# Mutating a minibinder against a Streptomyces NlpC family hydrolase

The target is a cell wall-associated NlpC family hydrolase from Streptomyces.

Target sequence: MELGDAVPASNRGAAALAAAKSKVGTPYVWGATGPNSFDCSGLTSWAFAQAGYTIPRMSQDQANAGTRIASQSALKPGDLVIFYGDLHHVGFYAGNGQVLHAPKPGANVRYESINNMPYMFGVRI

Starting binder: LSEEYFEERREKYYEIFREMLLESWEKYGVEMSDKEKEKTIKDMSKYYTKFFKKYVKKNGDGITFKEYMELMQQ

Here is the predicted structure of the unmutated complex.
Amino acid sequence: MELGDAVPASNRGAAALAAAKSKVGTPYVWGATGPNSFDCSGLTSWAFAQAGYTIPRMSQDQANAGTRIASQSALKPGDLVIFYGDLHHVGFYAGNGQVLHAPKPGANVRYESINNMPYMFGVRI
Amino acid sequence: LSEEYFEERREKYYEIFREMLLESWEKYGVEMSDKEKEKTIKDMSKYYTKFFKKYVKKNGDGITFKEYMELMQQ
């Protein structure tokens, strides 16, 4: 995902994504905000905190924390991506159609195709 | 269902939510100060209570708050 496919959305987005990448394999735990376990918005909020930037704790509020990106083709690595009509899931766009996220109980932080979940919009912090 | 219905139950929803989070954190050894735990519980409880209210208004009250929260952990 670091193959230089696209210029990152911002310095804070790029740094947050890099921090989140260091947590691949870390377990999902509901309510967790790191560093040793995360839920979906716990990973994104923790990652931005590593970059010196605070975003809201809940995915629904993160959905309003930046510029919304309607088209997947306009996403850049480091953008947040919001899934499901009730906005209950969030991850990082990692480039090449991939999302980096803490997906669900019983799973670990991992890369996954953006097409496996119903995309609503991206958010550029 | 009315706003009064949910307001009458607000404290119970909070306590159920609090217990579920504390159990999750203990099971997985999540280290947080008491202050951080209380802030997280408060922040998240507010949104999950709001989401449950929206769910019940759309789908009826066929499941309890605890059951709803168990679904949300899937």
């Amino acid at each position: 995902m670091e193959l230089g496919d696209a210029v990152p959305a911002s310095n804070r987005g790029a740094a947050a994504l890099a921090a989140a990448k260091s947590k691949v394999g870390t377990p999902y735990v509901w309510g967790a905000t790191g560093p040793n376990s995360f839920d979906c918005s716990g990973l994104t909020s923790w990652a931005f905190a590593q970059a010196g930037y605070t975003i809201p704790r809940m995915s629904q509020d993160q959905a309003n924390a930046g510029t919304r990106i309607a088209s997947q083709s306009a996403l850049k690595p480091g953008d947040l991506v919001i899934f499901y009509g009730d906005l209950h899931h969030v991850g990082f766009y990692a480039g090449n159609g991939q999302v980096l996220h803490a997906p669900k109980p019983g799973a670990n932080v991992r890369y996954e195709s953006i097409n496996n979940m119903p995309y609503m919009f991206g958010v550029r912090i | 269902l009315s706003e009064e219905y949910f307001e009458e139950r607000r404290e119970k929803y909070y306590e159920i939510f609090r217990e579920m989070l504390l159990e999750s954190w203990e099971k997985y050894g999540v280290e947080m100060s008491d202050k951080e735990k209380e802030k997280t519980i408060k922040d998240m409880s507010k949104y999950y209570t709001k989401f449950f209210k929206k769910y019940v208004k759309k789908n009826g009250d066929g499941i309890t708050f605890k059951e709803y929260m168990e679904l949300m952990q899937q």

All structures and binding effects here are computed, not measured.

## Y28T+Y47A+F51N

This variant's predicted binding is on par with that of the starting design, which remains the current lead. In helix 1, T28 still meets target V29. In helix 2, N51 stays against target Q60, while A47 keeps target M58 but loses the tyrosine's packing and hydrogen bond with target D61. Binder K50 gains a salt bridge to that aspartate and binder M72 reaches target H88, which may offset the loss.

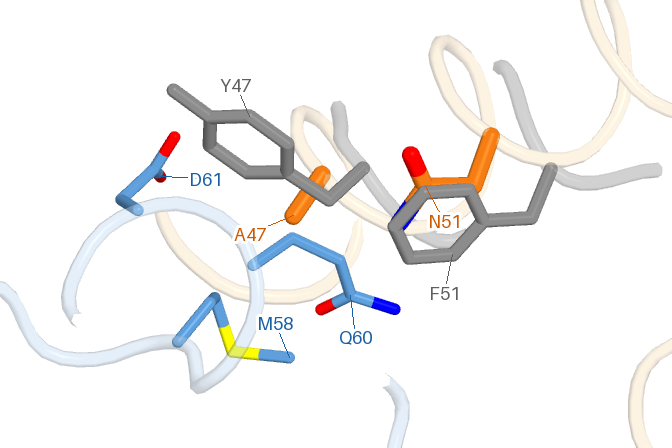
Y47A and F51N beside target M58, Q60 and D61, with old side chains gray, new ones orange and target residues blue. Here and below, any dashes link polar atoms that lie close in one sampled model; the text goes by what most predictions agree on, which may be fewer bonds.

## S24T

Introducing S24T is predicted to raise binding. The helix 1 serine hydrogen-bonds to the backbone of target W30, whereas threonine only grazes target V29 and W30. The gains appear in the binder's following loop: E31 makes a backbone hydrogen bond to target N36, and M32 settles against target A32 and T33. The extra methyl may shift how that loop sits. S24T is carried forward.

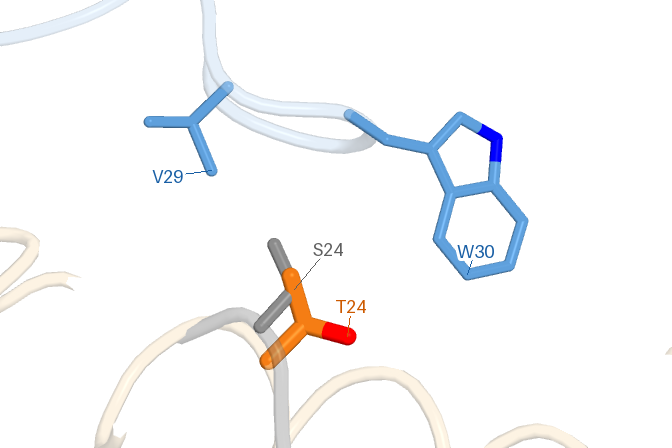
S24T beside target V29 and W30.

## F17Y

F17Y is likely a setback. F17, in helix 1, lies against target W30, and with tyrosine there the binder has no reliable placement. The only addition is a hydroxyl, which is plausibly costly to bury beside the indole ring without a hydrogen-bonding partner.

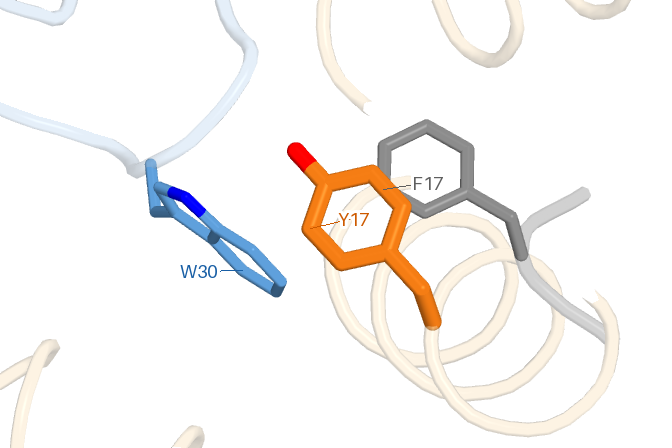
F17Y next to target W30.

## Y47F

Here's what Y47F does to this binder: it leaves predicted affinity about the same, so the current lead stays. Phenylalanine keeps the packing against target M58 and Q60 and gives up the contact with target D61. The hydroxyl therefore seems dispensable in this background.

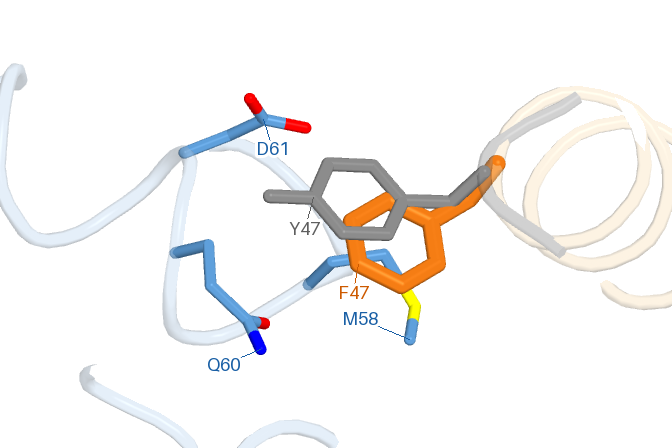
Y47F with target M58, Q60 and D61.

## G29L+Y47L

For G29L+Y47L, modelled binding is weaker than that of the current lead. In the binder's loop, L29 preserves the backbone hydrogen bond to target N36. L47 holds target M58 but loses target Q60 and D61, while binder M20 gains contact with target W30. Either the reduced coverage at position 47 or the loss of a flexible glycine could be responsible.

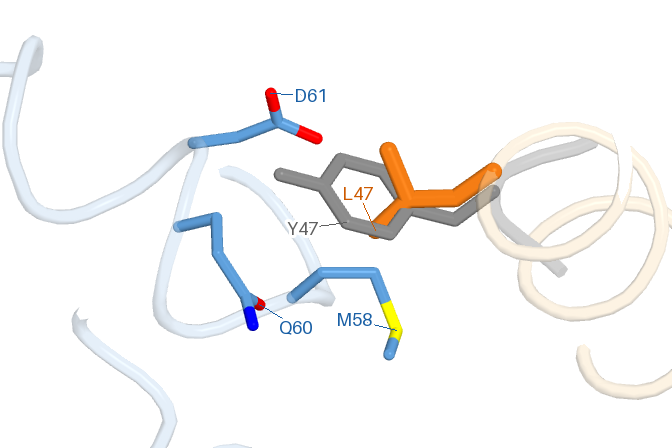
Y47L with target M58, Q60 and D61.

## T24I

Introducing T24I is expected to lower binding sharply. T24 only brushes target V29 and W30, yet isoleucine leaves no dependable model of the complex. Serine and threonine are both small and carry a hydroxyl, so the position may need either property or both. A light contact need not mean spare room.

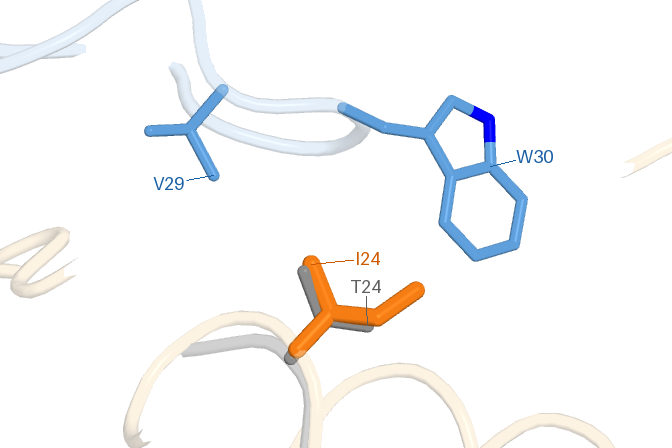
T24I laid onto the earlier design's pose, near target V29 and W30.

## V30M+M32Y+M44R

V30M+M32Y+M44R is likely a major setback. In the current lead, loop residues V30 and M32 cover target V29, A32 and T33, and M44 in helix 2 nestles among target W30, G31, R57 and M58. The variant cannot be placed with confidence. Putting a positive charge beside the target's arginine is a reasonable suspect, but the bulkier loop residues could also interfere.

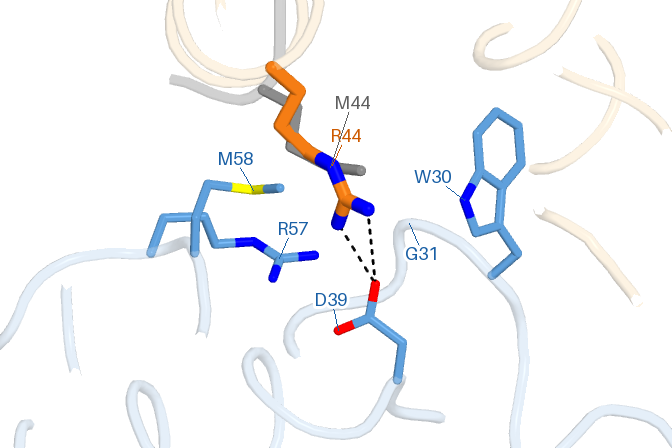
M44R among target W30, G31, D39, R57 and M58.

## F17Y+M44Q+Y47N

Here's what F17Y+M44Q+Y47N does: it greatly lowers predicted affinity. Side chains that cover target W30, M58 and their neighbors all become more polar, and no convincing bound arrangement emerges. F17Y alone does less harm, which suggests that M44Q, Y47N or both add to the damage.

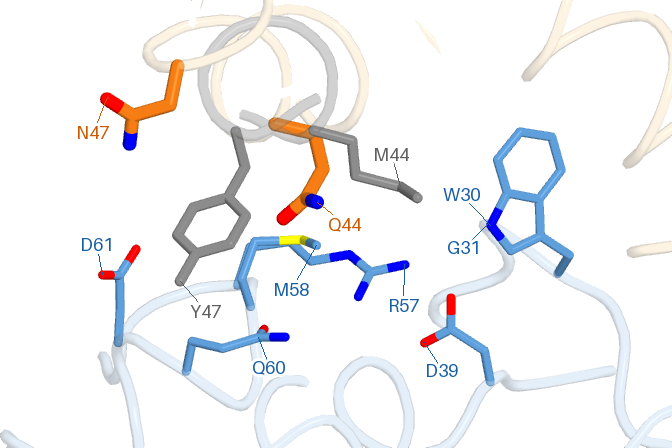
M44Q and Y47N overlaid on the earlier design's pose, with target W30, G31, D39, R57, M58, Q60 and D61.

## F17V+L21Y

The computed binding of F17V+L21Y is far weaker than that of the current lead. Both original helix 1 residues press against target W30, and the variant's placement is uncertain. Valine may leave a gap while tyrosine crowds the indole, though the two effects cannot be separated here.

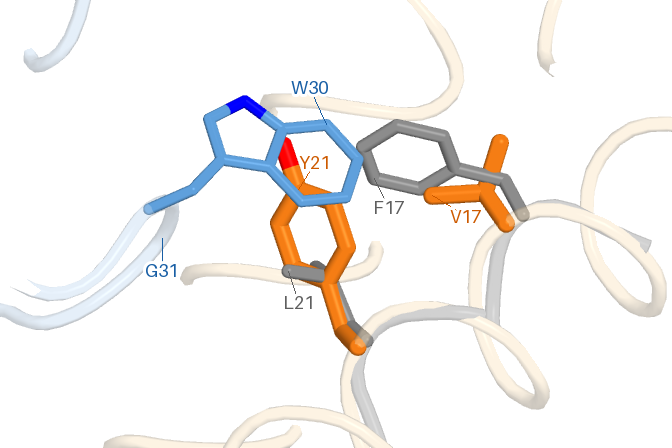
L21Y and F17V superimposed on the earlier design's pose, beside target W30 and G31.

## F17L+E31K

Introducing F17L+E31K is predicted to strengthen binding, and this variant becomes the current lead. L17 still touches target W30, so that contact needs no aromatic ring. In the loop, K31 retains both the packing and the backbone hydrogen bond with target N36. Binder F51 picks up target Q60, while binder Y48 loses its hydrogen bond and packing with target W30. These mixed changes do not clearly explain the gain.

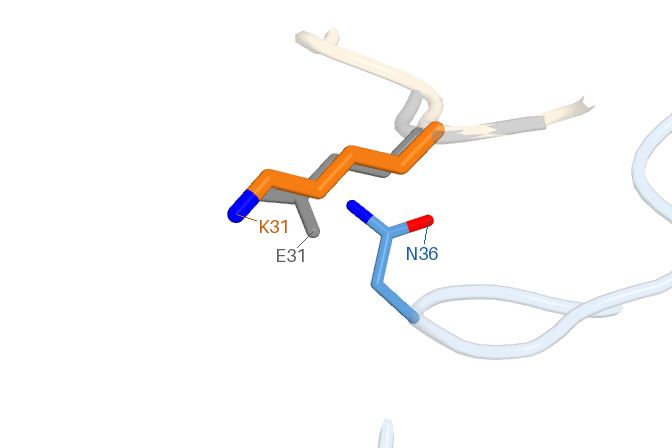
E31K beside target N36.

## M44L+Y47D

M44L+Y47D is likely a large step backward. In the current lead, M44 contacts target W30, G31 and M58, and Y47 contacts target M58 and Q60. The variant has no trustworthy bound structure. Branched leucine may fit poorly where flexible methionine does well, and aspartate swaps a broad ring for a negative charge near target D61.

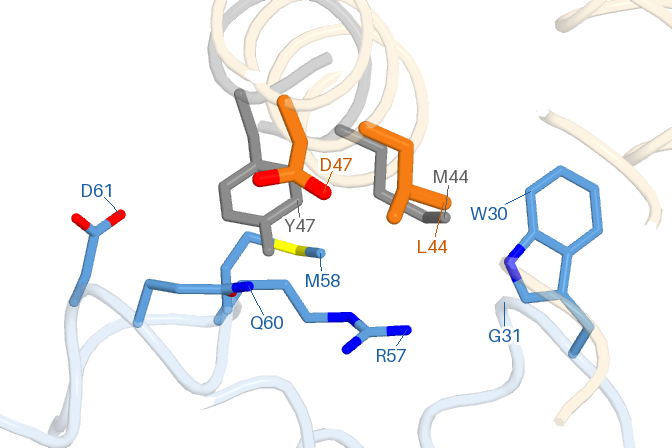
M44L and Y47D with target W30, G31, R57, M58, Q60 and D61.

## L21W+F51L

Here's what L21W+F51L does to this binder: it cuts expected affinity severely. L21 rests on target W30 and F51 on target Q60, but the mutated binder finds no well-defined position. Crowding from the much larger tryptophan seems the likelier cause, since position 51 accepts asparagine in an earlier combination, though neither mutation is tested alone.

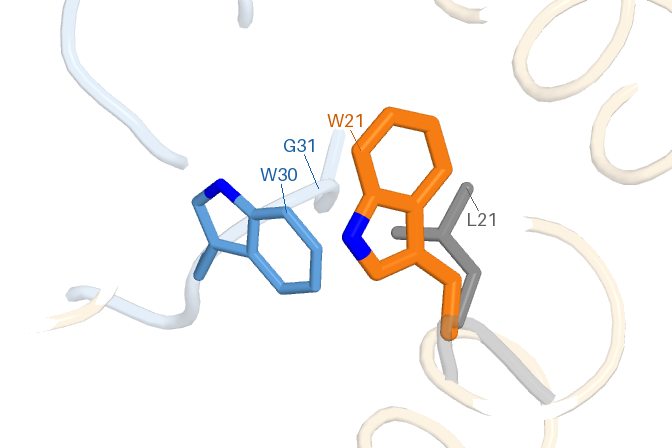
L21W laid onto the earlier design's pose, by target W30 and G31.

## E36Y+M69R

With E36Y+M69R, predicted binding is much weaker than that of the current lead. E36 in helix 2 hydrogen-bonds to target T33, and M69 brings helix 3 against target W30. The variant's complex is too uncertain to read contacts from. Losing that hydrogen bond could hurt, as could pushing a charge into the nonpolar cluster around the indole.

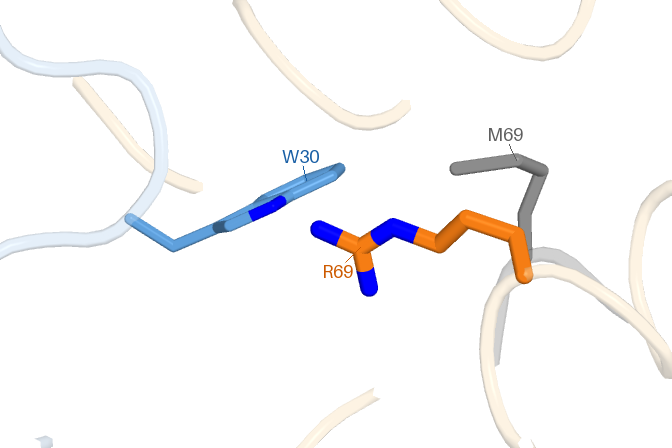
M69R overlaid on the earlier design's pose, next to target W30.

## L21G

Introducing L21G is expected to weaken binding dramatically. Leucine packs against target W30, whereas glycine hardly reaches it. Binder W25 also switches its hydrogen bond from the backbone of target G31 to that of target W30, and binder Y47 gains contact with target D61. Glycine probably leaves a cavity and may loosen helix 1.

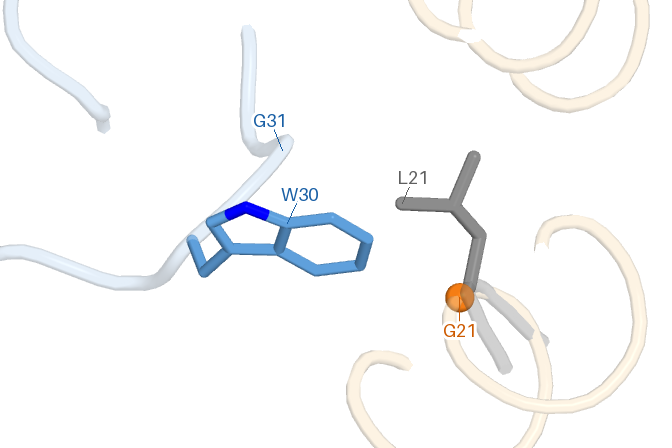
L21G beside target W30 and G31.

## Y48F+M69V

Y48F+M69V is likely an improvement, and both mutations are carried forward. In helix 2, Y48 lies against target M58, whereas F48 meets target W30. V69 keeps helix 3 touching the same tryptophan, and binder F51 loses target Q60. The pair may form a snugger nonpolar wall around the indole, but neither earns the credit alone.

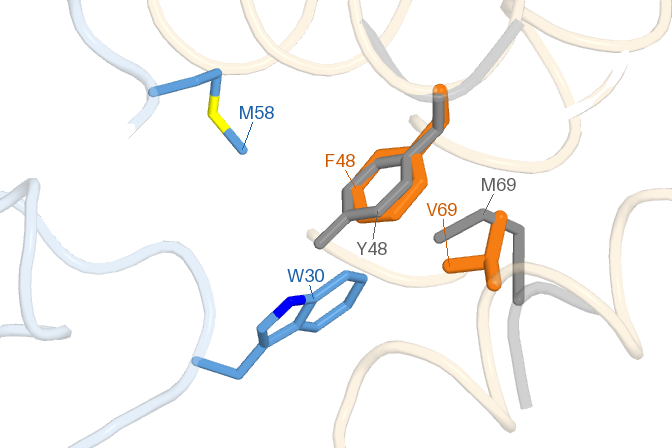
Y48F and M69V with target W30 and M58.

## Y47F+F48Y+K50R

Here's what Y47F+F48Y+K50R does: it raises predicted affinity, making this the current lead. F47 still covers target M58 and Q60, though the hydrogen bond to the latter goes. The restored Y48 hydrogen-bonds to target W30 and packs against both it and target M58. Where K50 scarcely reaches target D61, R50 forms a salt bridge. Binder T24 and M44 also gain packing with target W30 and R57, respectively.

Since Y47F alone is about neutral in an earlier background, the new polar contacts are a plausible source of the gain. The preferred ring at position 48 may depend on its neighbors.

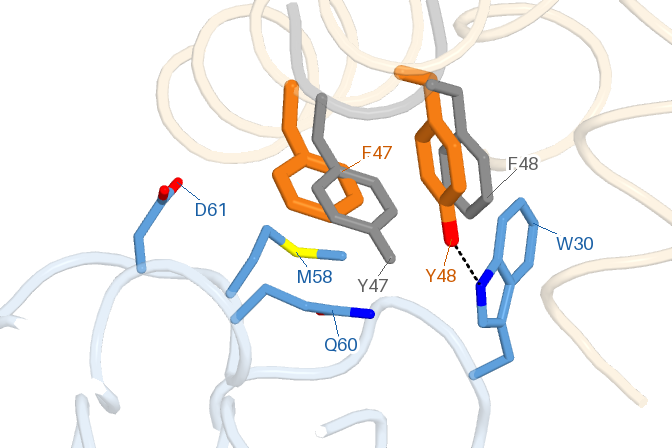
Y47F and F48Y with target W30, M58, Q60 and D61.

## What the predictions favor

The best design overall carries F17L+S24T+E31K+Y47F+K50R+M69V, and is predicted to bind far better than the start, with a confidently modelled interface.

Final binder: LSEEYFEERREKYYEILREMLLETWEKYGVKMSDKEKEKTIKDMSKFYTRFFKKYVKKNGDGITFKEYVELMQQ

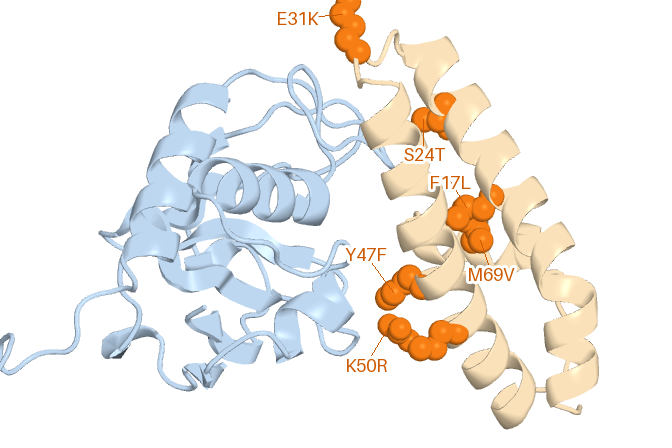
The whole final complex, with the target pale blue, the binder pale orange and side chains that differ from the start as orange spheres.

Above all, the predictions favor a close-fitting, mostly nonpolar pocket around target W30, built from all three binder helices. That means leucines at binder positions 17 and 21, a small threonine at 24, methionine at 44, an aromatic ring at 48 and a hydrophobic residue such as valine at 69, supported by M20 and Q73.

On one side of that pocket, binder W25 hydrogen-bonds to the backbone of target G31, while binder Y28, V30 and M32 cover the same target loop. On the other, the favored arrangement puts aromatic rings at binder positions 47 and 51 over target M58 and Q60, with an arginine at 50 pairing with target D61.

The clearest things to avoid in the binder are tyrosine at 17, glycine at 21 and isoleucine at 24. Combined mutations also argue, less directly, against large aromatics at 21, replacing the methionine at 44, aspartate at 47 and arginine at 69.